An arginine projects from the edge of a leucine-rich patch on the target, an S-adenosylmethionine decarboxylase family protein from Rhodobacterales. A 71-residue minibinder lays two helices across this site. All structures and binding outcomes here are computed, and none is measured.

Target sequence: MTAATETFGLHLMIDGYGADAERLANKAGLTILLRELPELLGMHAIAAPQVLEVGPKNRKDPGGVSGFVLIAESHLSFHTFPSRRFVTLDVYTCQDSLDADRIVALMQDYFCFESHDVFLQRRGLRYPTNDLIWRADCSSKDVSEPPTAAPTHEESCSQASVSSTRNLTIGDREKR

Starting binder: NRRGGSSRDREEQREGLERILRILLEMMRQIREKLRENPDLSDEERRFLQNVEEVLFRMAVRVLRMLLELQ

Here is the predicted structure of the unmutated complex.
């Protein structure tokens, strides 16, 4: 008998090619973008964004700007490579839906991609609907949080779930 | 134009645009909440609110673009 499970969330990935190099390098603009995007998209940021300029590391990585903002149990992040006119963007959410078209349009409007790839992936395909760890009744208060007790080092769940179903719901999201 | 050149004028523009953006985002939040909290809306009422949210979204995007261009 298997425990009841559900899908945890959605992960949208956008790769932008031929993007505007000045916008890709604009740390101040990218900071404003990360600050405002969550609420614009109906998400709730739980901290200020972090945006950092990153110097060249090797021939594959000539440097650029990297940033992220934490959303409740989620995140929005990007990495830009101005000299390659390339950007990667990630939107991960535990909401049941994500307006990928709206997000792609926003990013294309700001970064001016000549072309892009879009992937939408379901994550946590076997997320339990009930706690798996017994919560002991101790004399302390009931403020016992669900511990982060999941042996989460593995993130292995991502492997198994990724291979299944080839993102059935995601194939519909491929640009066509 | 002197207006675009002065750092004080640019700062005042930014503050005004930020205030407008906050108002638009708050209006969108209220509409999104109404859509979420009222499952009994008729199809017409739901469609109307969704259309208003889309208009506000487009306006908010334009204001955000103006803020980004001031940077």
């Amino acid at each position: 008998m298997t425990a009841a499970t559900e899908t945890f969330g959605l992960h949208l990935m956008i790769d932008g090619y031929g993007a505007d190099a000045e916008r890709l390098a604009n740390k101040a603009g990218l900071t404003i973008l990360l600050r405002e995007l969550p609420e614009l998209l109906g998400m709730h940021a739980i901290a200020a964004p972090q945006v950092l300029e990153v110097g060249p590391k090797n021939r594959k990585d000539p440097g650029g700007v990297s940033g992220f903002v934490l959303i409740a149990e989620s995140h929005l992040s990007f990495h830009t490579f101005p000299s390659r006119r390339f950007v990667t963007l990630d939107v991960y959410t535990c909401q049941d839906s994500l307006d990928a078209d709206r997000i792609v349009a926003l990013m294309q409007d700001y970064f001016c991609f000549e072309s892009h790839d879009v992937f939408l992936q379901r994550r946590g395909l076997r997320y339990p609907t009930n706690d798996l760890i017994w919560r002991a009744d101790c004399s302390s208060k009931d403020v016992s949080e669900p511990p982060t007790a999941a042996p989460t080092h593995e993130e292995s769940c991502s492997q198994a779930s990724v291979s299944s179903t080839r993102n059935l719901t995601i194939g519909d999201r491929e640009k066509r | 134009n002197r207006r675009g050149g002065s750092s004080r004028d640019r700062e005042e523009q930014r503050e005004g645009l930020e205030r407008i953006l906050r108002i638009l985002l708050e209006m969108m939040r209220q509409i999104r909440e109404k859509l979420r909290e009222n499952p009994d809306l008729s199809d017409e009422e739901r469609r109307f609110l969704q259309n208003v949210e889309e208009v506000l979204f487009r306006m908010a995007v334009r204001v955000l673009r103006m803020l980004l261009e001031l940077q």

## Candidate 1: positions 24 and 68

The binder's L24 makes no steady contact, while L68 rests against the target's G29, I32 and Y110. When L24Y and L68I are introduced, predicted binding declines sharply. No reliable pose emerges, so contacts cannot explain the loss.

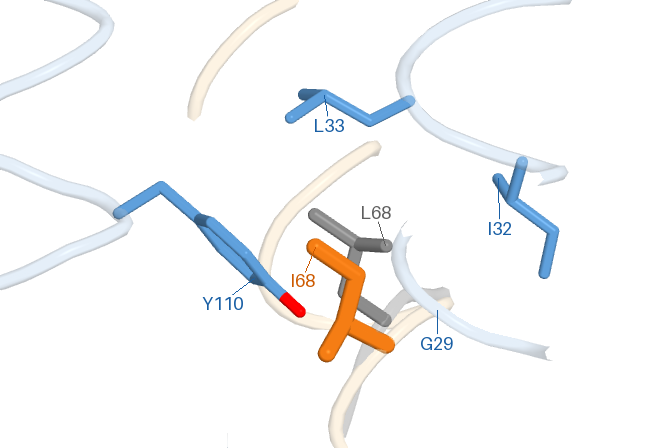
L68I beside target G29, I32, L33 and Y110, with the old side chain gray, the new one orange and target residues blue. Only one of the repeated predictions is pictured each time, with dashes for its possible hydrogen bonds; a bond that most other predictions lack is treated as absent in the text.

## Candidate 2: positions 18 and 68

L68I now accompanies E18Y, which replaces a glutamate paired with the target's R35. The result is predicted to grip more firmly and becomes the running best. I68 adds the target's L33 to the leucine's contacts, while Y18 only grazes the target. The branched isoleucine may fit this nonpolar patch better, although neither replacement is isolated. Suspicion for the previous loss shifts to L24Y.

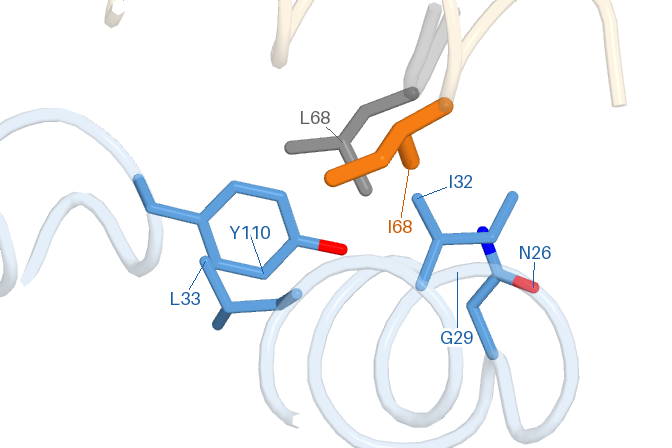
L68I with target N26, G29, I32, L33 and Y110.

## Candidate 3: positions 21 and 57

L21H replaces a leucine lying against the target's E36, and F57W a ring covering its L40, R102 and L106. Together they leave predicted affinity about unchanged. H21 hydrogen-bonds to E36 and W57 also reaches L41, so added contacts need not bring a gain.

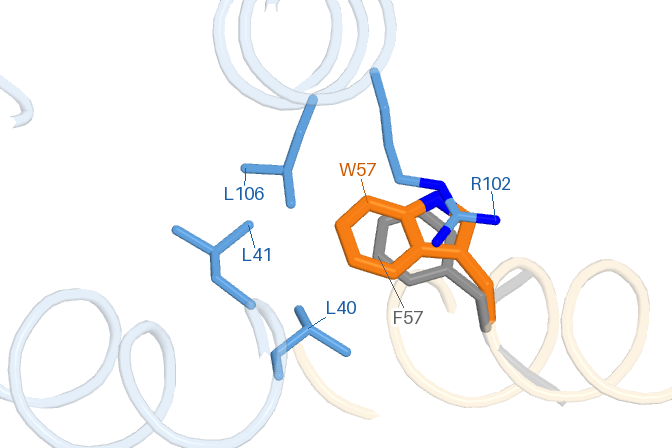
F57W with target L40, L41, R102 and L106.

## Candidate 4: positions 54 and 57

E54Y removes a salt bridge to the target's R102, and F57L replaces the ring beside it. Swapping them in is expected to leave a far weaker binder. Y54 lies against R102, L57 touches only L40 and L106, and the binder's R65 loses its salt bridge to the target's D109. Leucine may cover this surface too sparsely, though tyrosine could also contribute.

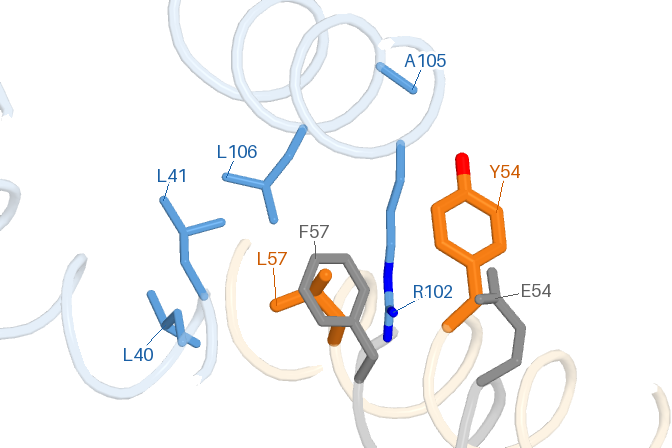
F57L and E54Y with target L40, L41, R102, A105 and L106.

## Candidate 5: positions 18 and 28

Y18D and M28F replace light contacts, the former with the target's I32, R35 and E36, the latter with L40. With both introduced, modelled binding declines. D18 sits near the like-charged E36. F28 presses on L40, but the binder's R32 loses its hydrogen bonds to the target backbone at E39 and L40. Repulsion and crowding are both plausible causes.

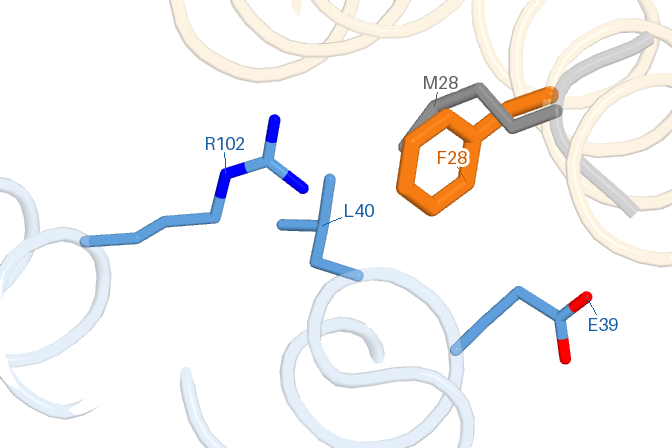
M28F with target E39, L40 and R102.

## Candidate 6: positions 53 and 64

E53D shortens an acid paired with the target's R102, and L64D replaces a leucine resting on its E36. The candidate is predicted to grip far less firmly. It has no dependable pose, but a carboxylate beside E36 would probably be repelled, and D53 might fall short of R102.

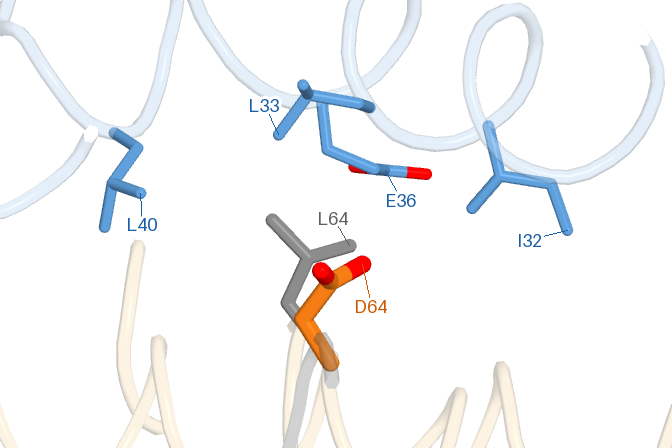
L64D with target I32, L33, E36 and L40.

## Candidate 7: positions 53 and 65

E53Y replaces the same acid, and R65Q an arginine paired with the target's D109 but close to its positive R23. These replacements greatly lower computed affinity. The binder shifts: Y53 moves to the target's E36, E39 and L40, while binder residues L21 and R22 lose E36. Q65 touches R23 and hydrogen-bonds to the D109 backbone. The lost charge pairs may have helped position the helices.

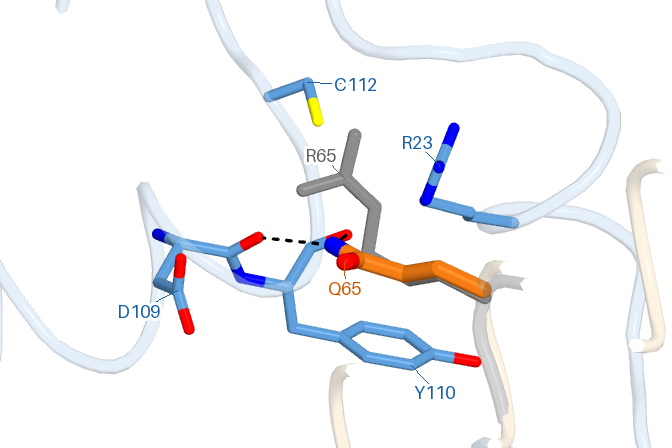
R65Q with target R23, D109, Y110 and C112.

## Candidate 8: positions 28 and 54

M28Y enlarges a residue brushing the target's L40, and E54D shortens a partner of its R102. Swapping them in leaves a much weaker predicted binder. D54 keeps the salt bridge, and Y28 hydrogen-bonds to R102 and the L40 backbone. Yet the binder's R32 again loses its backbone bonds, suggesting that a ring at 28 displaces it.

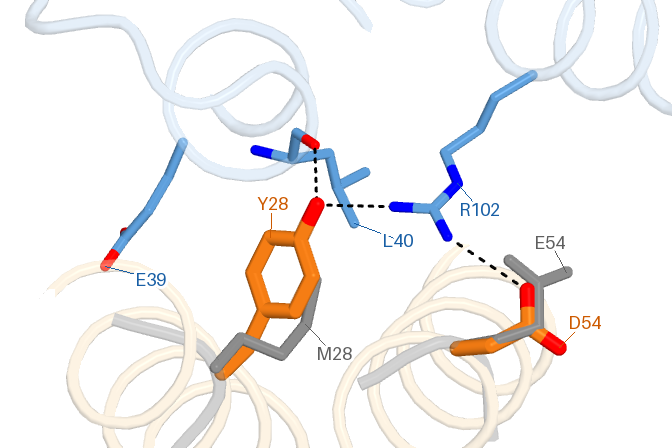
M28Y and E54D with target E39, L40 and R102.

## Candidate 9: positions 54 and 57

E54Q neutralizes that partner of R102, while F57W enlarges the ring over the target's L40, R102 and L106. Predicted binding holds steady. Q54 scarcely meets R102, and W57 again reaches L41. Either the salt bridge is dispensable or tryptophan compensates for it.

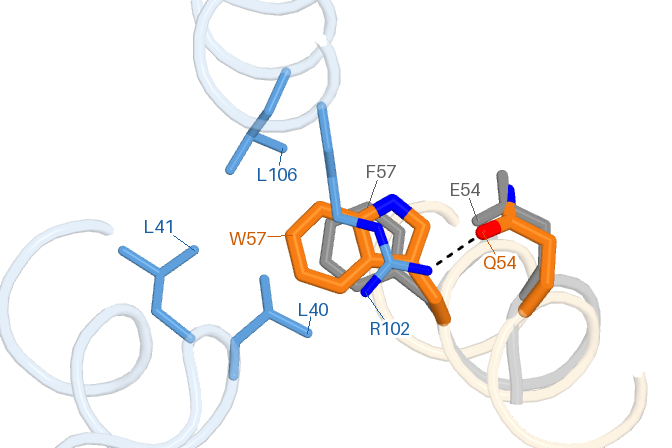
F57W and E54Q with target L40, L41, R102 and L106.

## Candidate 10: positions 65 and 67

R65F replaces the arginine between the target's D109 and R23, and L67I a leucine skimming its I32. The pair yields a firmer predicted grip and becomes the running best. F65 lies against D109 and Y110, and I67 settles on I32. The binder's E69 now pairs with R23, and F57 reaches the target's L41. Better nonpolar packing and relief of repulsion probably help, but the replacements share the credit.

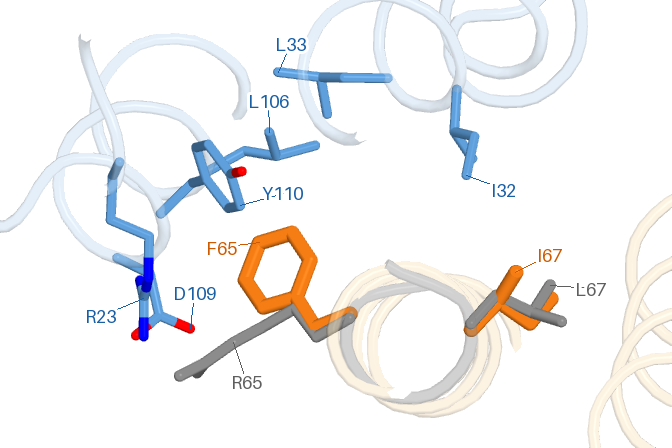
R65F and L67I with target R23, I32, L33, L106, D109 and Y110.

## Candidate 11: positions 33 and 43

E33R and D43R reverse the charges of binder residues with no steady target contact. They keep computed affinity about the same. Neither arginine engages the target, which probably explains the indifference.

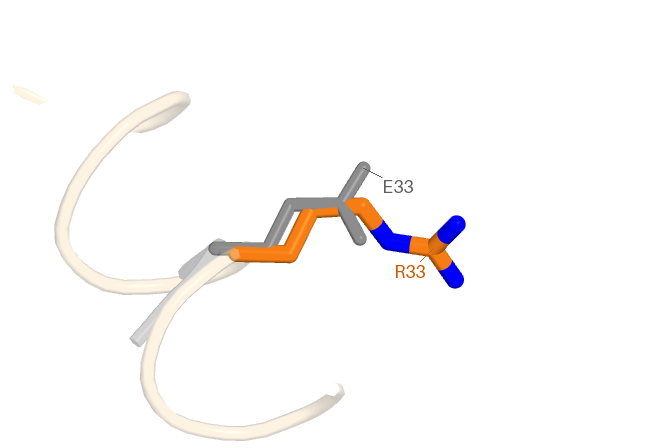
E33R, with no target residue close enough to draw.

## Candidate 12: positions 31 and 54

I31V trims a binder residue outside the interface, and E54A removes an acid paired with the target's R102. Swapping them in leaves an about equally good predicted binder. V31 stays clear of the target, A54 hardly touches R102, and the binder's I67 slips off the target's I32. With no tryptophan to compensate, the E54 salt bridge appears dispensable.

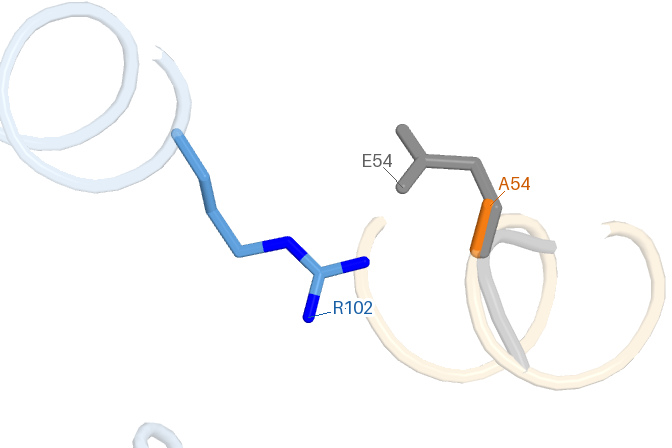
E54A with target R102.

## Candidate 13: positions 22 and 57

R22H replaces an arginine paired with the target's E36, and F57K the ring spanning its L40, L41, R102 and L106. On their introduction, modelled binding falls steeply. H22 only brushes E36, K57 only brushes L40, and the binder's E53 loses its salt bridge to R102. Lysine probably suits neither the leucines nor the positive R102, although losing R22 may also matter.

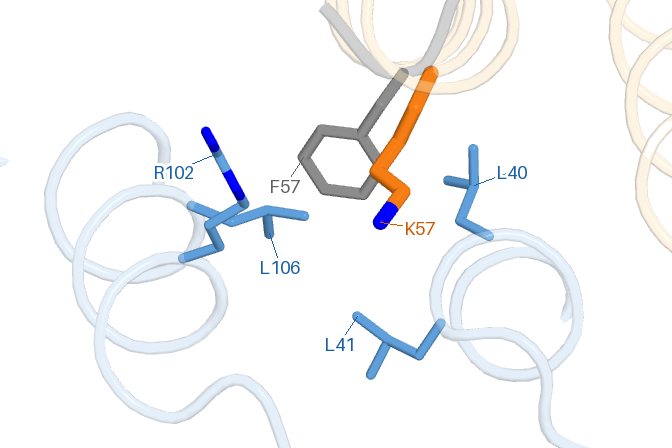
F57K with target L40, L41, R102 and L106.

## Candidate 14: positions 25 and 43

L25V shortens a leucine resting on the target's E39 and L40, alongside D43R outside the interface. The candidate is expected to grip about as firmly. V25 keeps only E39. The binder's M28 and V61 leave L40 as A60 meets it, so local repacking may offset the loss.

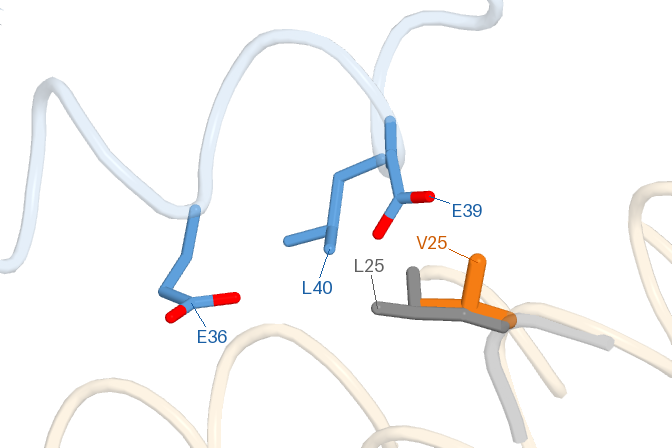
L25V with target E36, E39 and L40.

## Candidate 15: positions 25 and 28

L25V now accompanies M28L, replacing a methionine that also lies on the target's L40. Predicted affinity is essentially unchanged. V25 again keeps E39, L28 makes no steady contact, and the binder's A60 meets L40. This edge seems to tolerate smaller nonpolar residues.

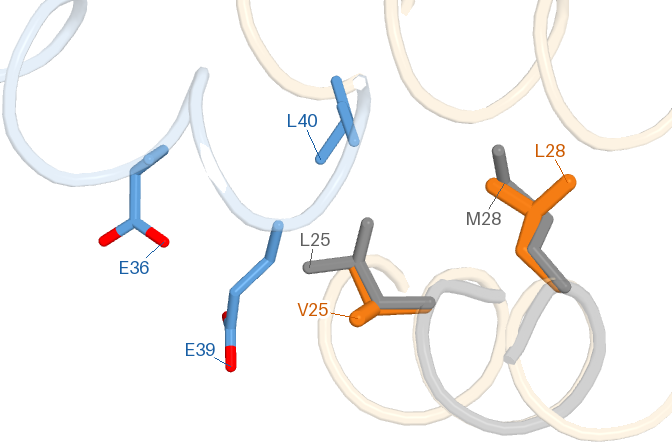
L25V and M28L with target E36, E39 and L40.

## What the target favors

The best design overall is candidate 10, which carries E18Y, R65F, L67I and L68I. It has a confidently modelled interface and is predicted to bind better than the start.

Final binder: NRRGGSSRDREEQREGLYRILRILLEMMRQIREKLRENPDLSDEERRFLQNVEEVLFRMAVRVLFMIIELQ

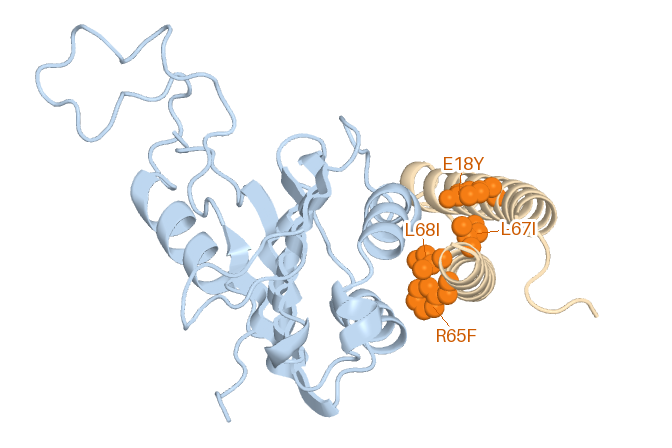
The final complex, with the target pale blue, the binder pale orange and side chains differing from the start as orange spheres.

The predictions favor a large aromatic residue, phenylalanine or tryptophan, at binder position 57, over the target's L40, L41, R102 and L106. They also favor nonpolar packing toward the binder's C-terminus: phenylalanine at 65 against the target's Y110, and isoleucines at 67 and 68 around its I32.

The favored designs retain the binder's L64 against the target's E36, along with polar links from binder R22 to E36, E53 to R102, and R32 to the E39 and L40 backbone. Binder position 54 accepts glutamine or alanine, 25 accepts valine, and 33 and 43 tolerate charge reversal.

The predictions disfavor rings at binder position 28, leucine or lysine at 57, aspartate near the target's E36, and probably tyrosine at 24. Because every replacement is tested in a pair, these individual preferences remain inferences.